# Substitutions in a nanobody against an ABC transporter protein

The target was an ABC transporter domain-containing protein from Actinomycetota.

Target sequence: MTPLIRLTGVRKTLKGQEEPRTILDGVHLTVHSGDSIAILGRSGSGKSTLLSVIGLFDRPDSGEYLLGERDITRVPERKAAALRSAEFGFVFQRFFLLKHLSAAQNVAMALVNGQGWLPRRKRRAQVLAALDRVGIAHLAKHKPPRLSGGEQQRVAIARALVREPRILLADEPTGALDTETGNLVVEVLRSTTDQGCGLVLVTHDRDHAAKMGRVLTLSDGLLHPTAGRVVV

Starting nanobody, numbered sequentially along the chain: EVQLVESGGGLVQPGGSLTLSCAASGSIFAPFVNAWYRQAPGKKRELVAGIVFEDLIEYMDSVKGRFTISRDNAKNSVYLQMNSLRAEDTAVYYCAAFPIFGSQEEYWGQGTLVTVSS

Folding the sequences together gives this model.
């Protein structure tokens, strides 16, 4: 079975004015359809660098990155932008919702550009379906200041899902949420894999990580299987 | 730390054009959501245009078809091309950046004045 993505020996060095720092030092990662993967790590361990490489915001210095069978390690920015739009959904700790736009309008932003002109009725139907999928369609006309943090994150998840990506990348998606709200958001994220989407969740929360199918730790520039829990 | 510097503001006649530029400096190696805001005298600051990715762009209604936001990641620069300028576009224009990963910080420039007057 061909994975959705595969990183092999991926290296990344932060180039400063003085001494380079190796942030990723031979990272291997394989994500299959329906996988849910949590990546734990301390602040400064390189989680953001890894997400930037996976999300095609940055290139590895060496190693290999495949999307399906396609080598995308060094695609030019034009092609990277097209792949980000078509293949990836992003969920961030900051919601990045425009406060003056409704929930529906925020989700609709993901459908604009790159796909030619879509009829407004078709765009509206897709947006409402995405909001319904995350349980918040009844608030479609509300603007972010009228929404709770959990509701805002559900809008952001709907935005990430509306183009039906193959890979969903989530960066500390519960970091601004209380425990109960965070648990509900993680359940919504986990459910996205039911239809074959691959989920990569970056978090420091061990309880949320434990809900994923695999848990890895980024440490010393490498991804490791996280030490198992004690089974009694 | 990220610092944003706007340039390209000035006095222009109605119907004229200006290009605003926003250069990001400092340790900027992470991707950003970029936006242009404006604040007219006596008004609240309002979003003019935002860009998350190259194909995820939003404009306020009154500037659609006249303004174009663009970003050059290689130069860490964001642009606002303003055409067919009107008196109501007179404002201080601010560049903003929001890191996509990790950080909760918002970065704002000091603003550049655009005056549309005969």
């Amino acid at each position: 079975m061909t994975p959705l993505i595969r990183l092999t020996g991926v290296r990344k060095t932060l180039k400063g004015q003085e001494e380079p720092r190796t942030i990723l030092d031979g990272v291997h990662l394989t994500v299959h359809s329906g996988d849910s993967i949590a990546i734990l790590g301390r602040s400064g361990s390189g989680k953001s660098t890894l997400l930037s490489v996976i999300g095609l915001f940055d290139r590895p210095d060496s190693g290999e990155y495949l999307l399906g069978e396609r080598d995308i390690t060094r695609v030019p920015e034009r092609k990277a932008a097209a792949l980000r739009s078509a293949e990836f959904g992003f969920v961030f700790q900051r919601f990045f919702l425009l406060k003056h736009l409704s929930a529906a309008q925020n989700v609709a932003m993901a459908l604009v550009n790159g796909q030619g002109w879509l009829p407004r009725r078709k765009r509206r139907a897709q947006v409402l379906a995405a909001l319904d999928r995350v349980g918040i369609a009844h608030l479609a006309k509300h603007k972010p200041p009228r929404l709770s943090g959990g509701e805002q994150q559900r809008v952001a998840i709907a935005r990430a899902l509306v183009r039906e990506p193959r890979i969903l990348l989530a960066d500390e998606p519960t970091g601004a949420l209380d425990t109960e709200t965070g648990n509900l958001v993680v359940e919504v994220l986990r459910s996205t894999t039911d239809q074959g989407c691959g989920l990569v969740l970056v978090t420091h929360d061990r309880d949320h990580a434990a809900k994923m199918g695999r848990v890895l730790t980024l440490s010393d520039g490498l991804l490791h299987p996280t030490a198992g829990r004690v089974v009694v | 730390e990220v610092q944003l510097v706007e340039s390209g503001g000035g006095l222009v006649q109605p119907g004229g054009s200006l290009t605003l530029s926003c250069a990001a400096s400092g340790s900027i190696f992470a991707p950003f959501v970029n936006a242009w805001y404006r604040q007219a005298p006596g008004k609240k600051r309002e979003l003019v245009a935002g860009i998350v990715f190259e194909d995820l762009i939003e404009y306020m209604d009154s500037v659609k078809g006249r303004f174009t936001i663009s970003r050059d990641n290689a130069k860490n620069s964001v642009y606002l091309q303003m055409n067919s300028l009107r008196a109501e576009d007179t404002a201080v224009y601010y560049c903003a950046a929001f890191p996509i990963f990790g950080s909760q910080e918002e970065y704002w420039g000091q603003g550049t004045l655009v005056t549309v007057s005969s």

None of these binders was made or assayed, so every structure and binding effect is a prediction.

## CDR1 and CDR3 around target F57

Once P31→I/E105→H was introduced, the binder was predicted to be neither tighter nor weaker. Its P31 had rested on target F57, while its E105 only grazed target R94. The mutant could not be placed reliably, so its contacts were unknown, and the starting design remained the parent sequence.

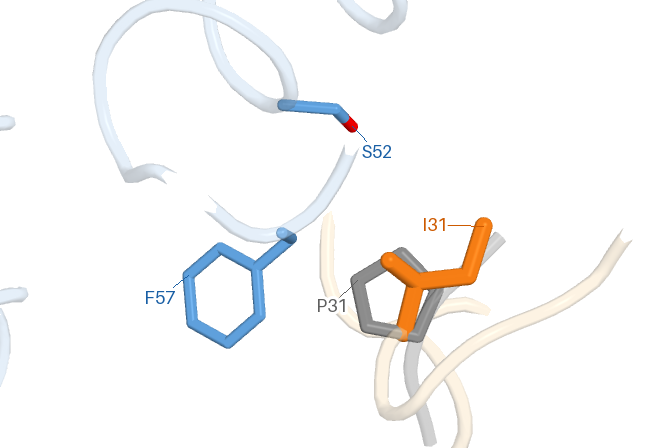
P31→I beside target S52 and F57, with the old side chain gray, the new one orange and target residues blue. The close-ups each come from a single predicted structure, whose polar contacts are dashed; the text counts only contacts that most of the models share.

The F101→E mutant was expected to bind less avidly than the parent sequence. In CDR3, F101 had nestled among target S48, L51, S52, F57, F92 and D171. No dependable pose emerged, but glutamate probably suited neither the greasy side chains nor the negative charge of D171.

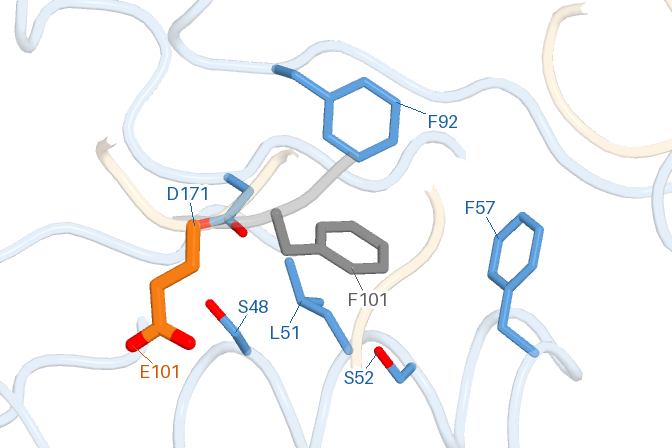
F101→E among target S48, L51, S52, F57, F92 and D171.

The way I read the prediction, P31→E was a loss for binding. The mutant's placement was uncertain, but since isoleucine had been tolerated here, charge beside target F57 seemed a likelier problem than losing proline.

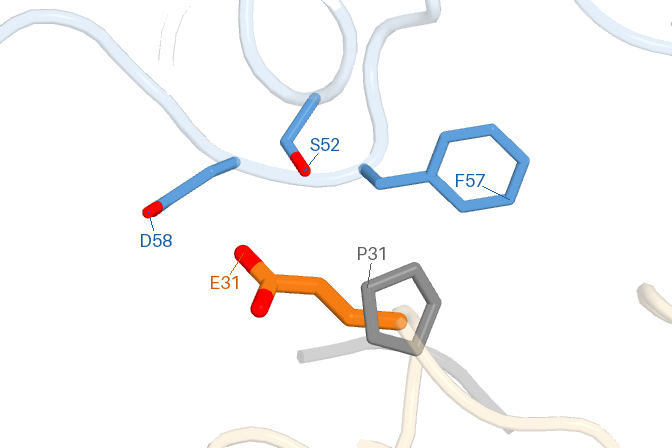
P31→E near target S52, F57 and D58.

The F101→S variant would presumably bind more weakly than the parent sequence, going by the model. It too lacked a reliable pose. With a small, neutral residue also falling short, the pocket seemed to need hydrophobic bulk, and the binder kept F101.

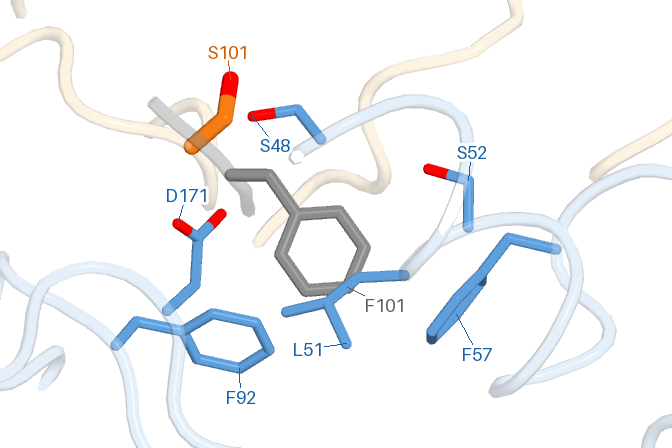
F101→S among target S48, L51, S52, F57, F92 and D171.

In silico, the I28→T/I100→M variant's affinity improved greatly over the parent sequence. Binder I100 had touched target F92, whereas the longer, flexible methionine reached both F92 and F57. Binder position 28 made no lasting contact either way, but its neighbor F29 gained target K12 and T13, and binder E58 added a hydrogen bond to target H100. Better packing against the aromatic rings was a plausible cause, though neither substitution was tried alone. Both were carried forward.

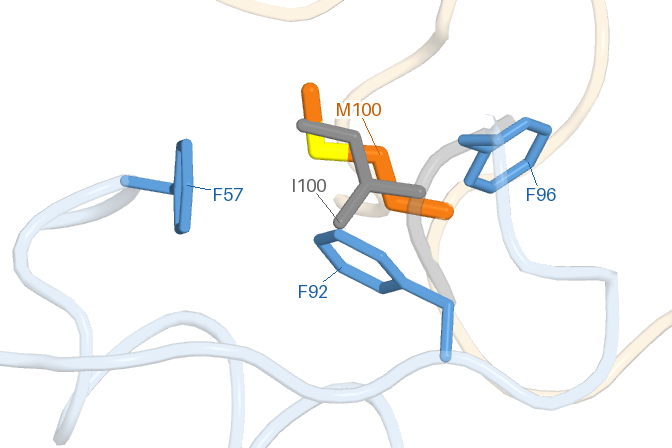
I100→M beside target F57, F92 and F96.

Once P31→I/G102→R was introduced, the binder became far weaker in the prediction. The backbone of binder G102 had hydrogen-bonded to target D171. Arginine might look like a natural partner for that aspartate, but the loop may have needed glycine's small size or flexibility. The pose was unresolved, and a cost from replacing binder P31 could not be excluded.

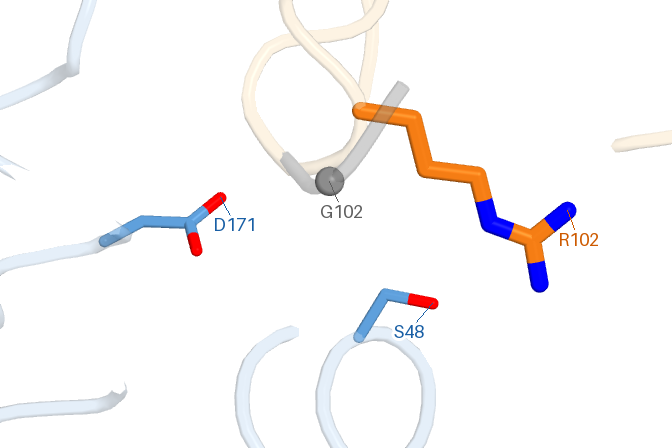
G102→R near target S48 and D171.

The M100→Y mutant was expected to bind less avidly than the parent sequence. Tyrosine still met target F57 and F92, but binder F29 lost target K12 and T13. The rigid ring may have fitted less comfortably than methionine, which stayed.

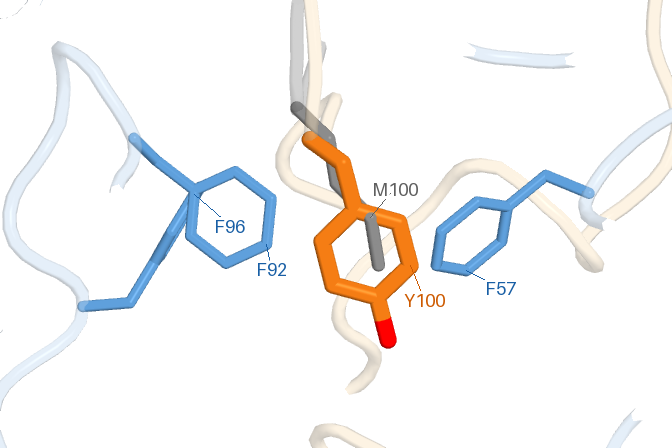
M100→Y beside target F57, F92 and F96.

## Polar contacts and the edges of the loops

As I read the model, S27→H/P31→W/E58→V was a large loss for binding. Binder E58 had hydrogen-bonded to target K99 and H100, whereas valine offered only packing, against target L98 and M109. Tryptophan spread across target S52, F57 and D58, and histidine lost serine's faint contacts. The binder shifted, and its F29 left target K12, T13 and L14. The missing hydrogen bonds and the added bulk were both plausible culprits.

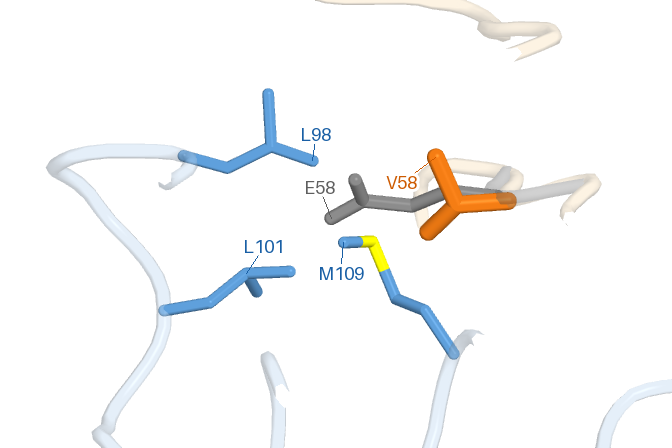
E58→V near target L98, L101 and M109, with the old binder laid onto the new pose.

The F53→W/E54→R/E106→Y variant was predicted to show far weaker binding than the parent sequence. Binder E54 and E106 had formed salt bridges with target R84 and R94, respectively, and binder F53 had lain against target F57, F90 and F92. No trustworthy pose emerged, but removing both acids and putting a positive charge near R84 probably hurt, as might the larger ring.

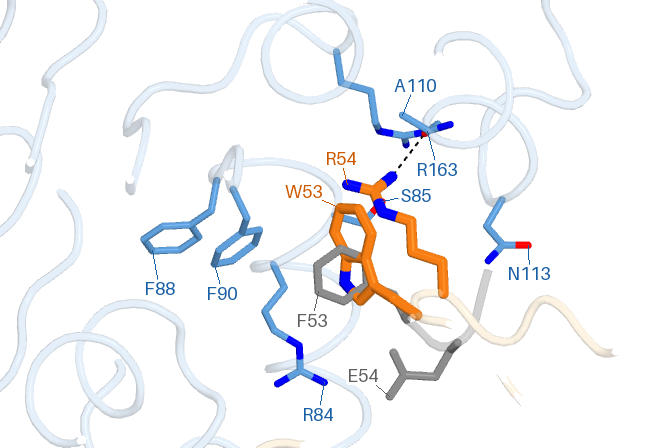
E54→R and F53→W amid target residues including R84, F88, F90 and N113.

In silico, the S27→F/P99→Q variant's affinity declined relative to the parent sequence. Serine had brushed target L14, G16 and Q17, while phenylalanine found no steady partner. Glutamine, like proline, only skimmed target R94 and F96. Binder F29 again lost its contacts, suggesting an indirect effect on loop shape.

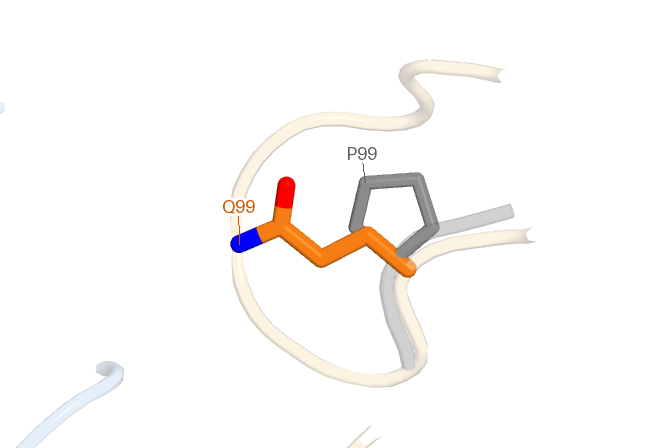
P99→Q, with no target residue close enough to be drawn.

Once Q104→T was introduced, modelled binding became neither tighter nor weaker. Threonine kept the backbone hydrogen bond to target R94 and added packing against Q93 and R94, while binder F29 lost target K12 and T13. These changes may have cancelled out, and the parent sequence stood.

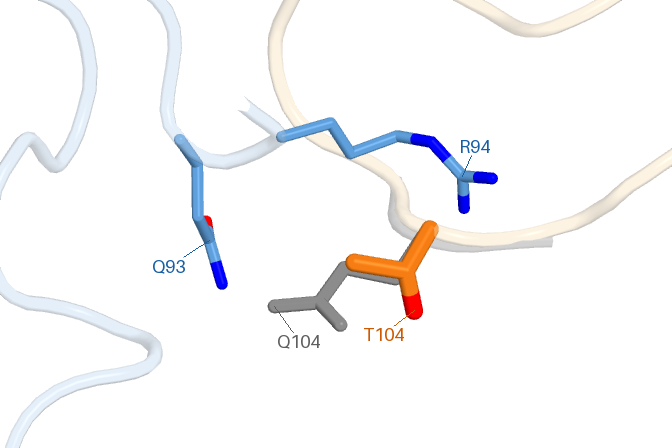
Q104→T beside target Q93 and R94.

## The hydrophobic surface around target F96 and L98

The V33→Y/F53→I/I57→T mutant was expected to bind more avidly than the parent sequence. Each position kept its target partners: F96 for tyrosine, F57, F90 and F92 for isoleucine, and a light touch on L98 and M109 for threonine.

The differences lay nearby. Binder V52 moved from target F96 to L98, binder M100 gained target F96, and binder F101 gained target F90, although a contact with target N113 and a hydrogen bond to target H100 disappeared. The hydrophobic surfaces may have settled together better, but no single substitution could be credited. All three were kept.

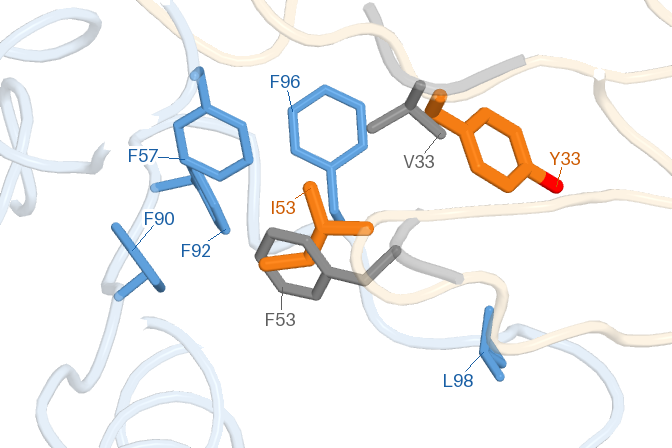
F53→I and V33→Y with target F57, F90, F92, F96 and L98.

The way I see it, V52→L was a predicted gain for binding. Valine had reached target L98 alone, whereas leucine, one carbon longer, spanned F96 and L98 and probably filled the space more fully. Binder F29 also gained target D58 and binder M60 gained target H100, while binder I53 let go of target F92. This mutant became the parent sequence.

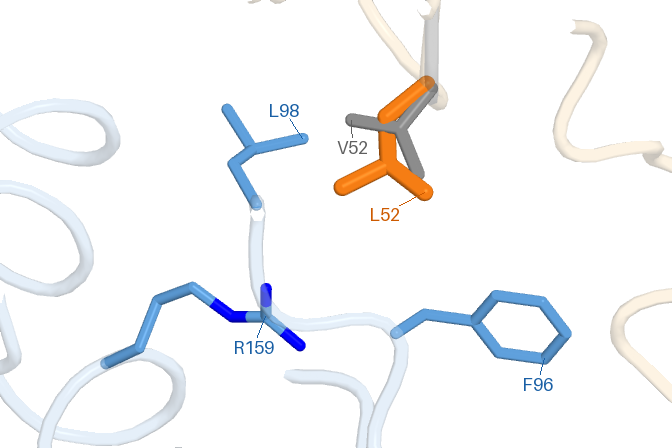
V52→L beside target F96, L98 and R159.

## The loops facing the target's aromatic cluster

The A30→I variant would presumably bind far more weakly than the parent sequence, according to the calculation. Alanine had just grazed target S52, while isoleucine pressed on target F57 in a shifted pose. Binder F32 gained target F92 and F96, but binder F29, P31 and L47 lost target D58, F57 and K99, respectively. Here extra bulk seemed to displace an arrangement that already fitted.

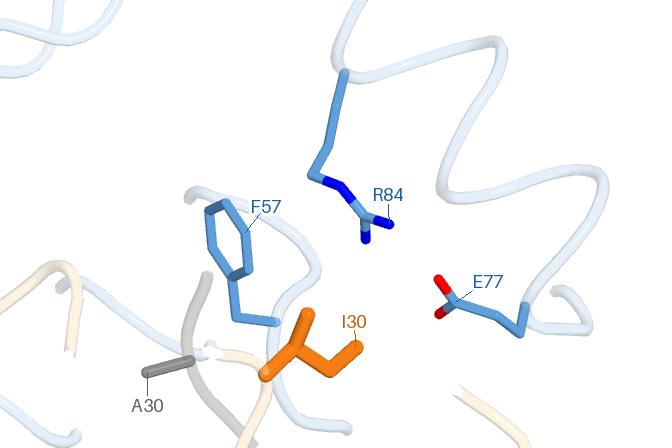
A30→I near target F57, E77 and R84, with the old binder laid onto the new pose.

In silico, the Y33→F/I53→L/G102→L variant's affinity fell far below that of the parent sequence. The first two substitutions preserved their target partners, but binder L102 lost glycine's backbone hydrogen bond to target D171. Binder L47 also came away from target K99 and H100. Suspicion again fell on replacing glycine, although that change was never isolated.

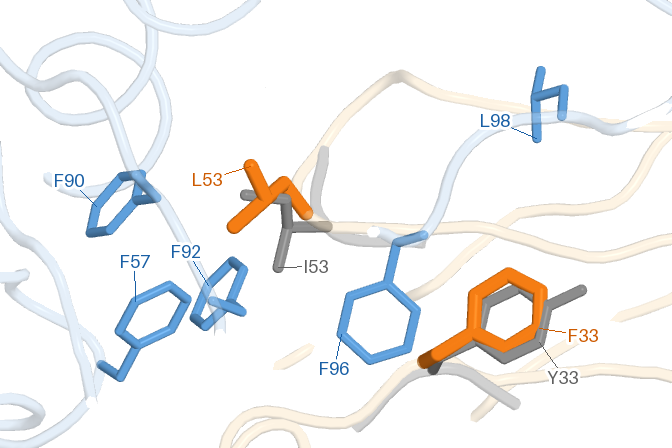
I53→L and Y33→F with target F57, F90, F92, F96 and L98.

Once P31→L/E58→Y/F101→K was introduced, computed binding became far weaker. Lysine formed a salt bridge with target D171 and a hydrogen bond to target S48, but gave up the pocket's aromatic rings. Tyrosine lay against target L98 and L101 without glutamate's hydrogen bonds. The pose shifted, with binder L31 meeting target F92 instead of F57. The new polar contacts apparently could not repay these losses.

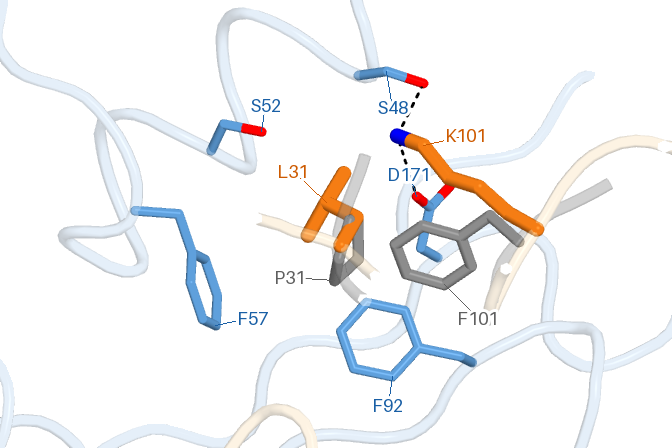
F101→K and P31→L among target S48, S52, F57, F92 and D171, with the old binder laid onto the new pose.

## CDR2 near target M109

The T57→L mutant was expected to bind less avidly than the parent sequence. Both side chains only skimmed target L98 and M109, with leucine also brushing L101, so local contacts did not explain the decline. Farther away, binder F29 and E54 lost packing against target D58 and R84, respectively. Threonine stayed.

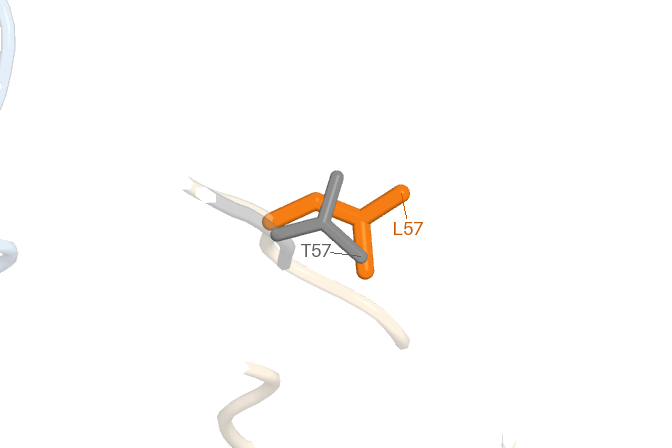
T57→L, with no target residue near enough to appear.

## What this target wants from a binder

The best design carried I28→T/V33→Y/V52→L/F53→I/I57→T/I100→M and was predicted to bind far better than the start, with a confidently modelled interface.

Its sequence: EVQLVESGGGLVQPGGSLTLSCAASGSTFAPFYNAWYRQAPGKKRELVAGILIEDLTEYMDSVKGRFTISRDNAKNSVYLQMNSLRAEDTAVYYCAAFPMFGSQEEYWGQGTLVTVSS

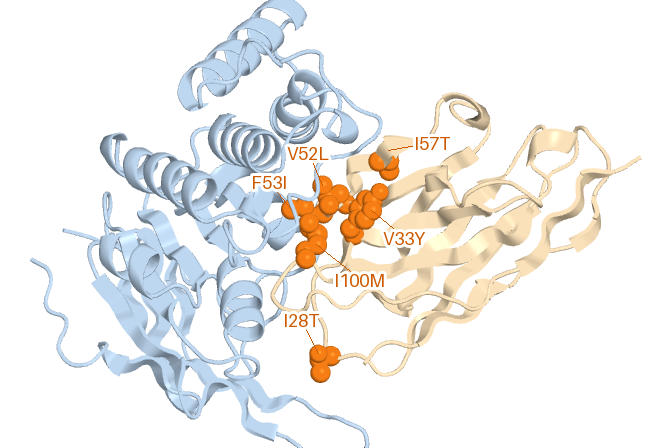
The whole final complex, with the target pale blue, the binder pale orange and side chains that differ from the start as orange spheres.

The predictions favored a closely fitted hydrophobic center. On the binder, that meant phenylalanine at 101 in the pocket lined by target L51, F57, F90 and F92, flexible methionine at 100, and leucine at 52 across target F96 and L98. Binder P31, Y33 and I53 completed the packing, though their individual contributions were less certain.

Around that center, the favored binder kept its polar anchors: E54 and E106 paired with target R84 and R94, E58 bonded to the backbone of target K99 and H100, and G102 bonded to target D171.

The predictions argued against polar or charged residues at binder position 101, glutamate at 31, tyrosine at 100, and larger hydrophobic residues at 30 or 57. Mutants that replaced G102 or the anchoring glutamates also fared badly, always alongside other substitutions. Added size seemed to pay only where it extended the packing without dislodging the rest of the interface.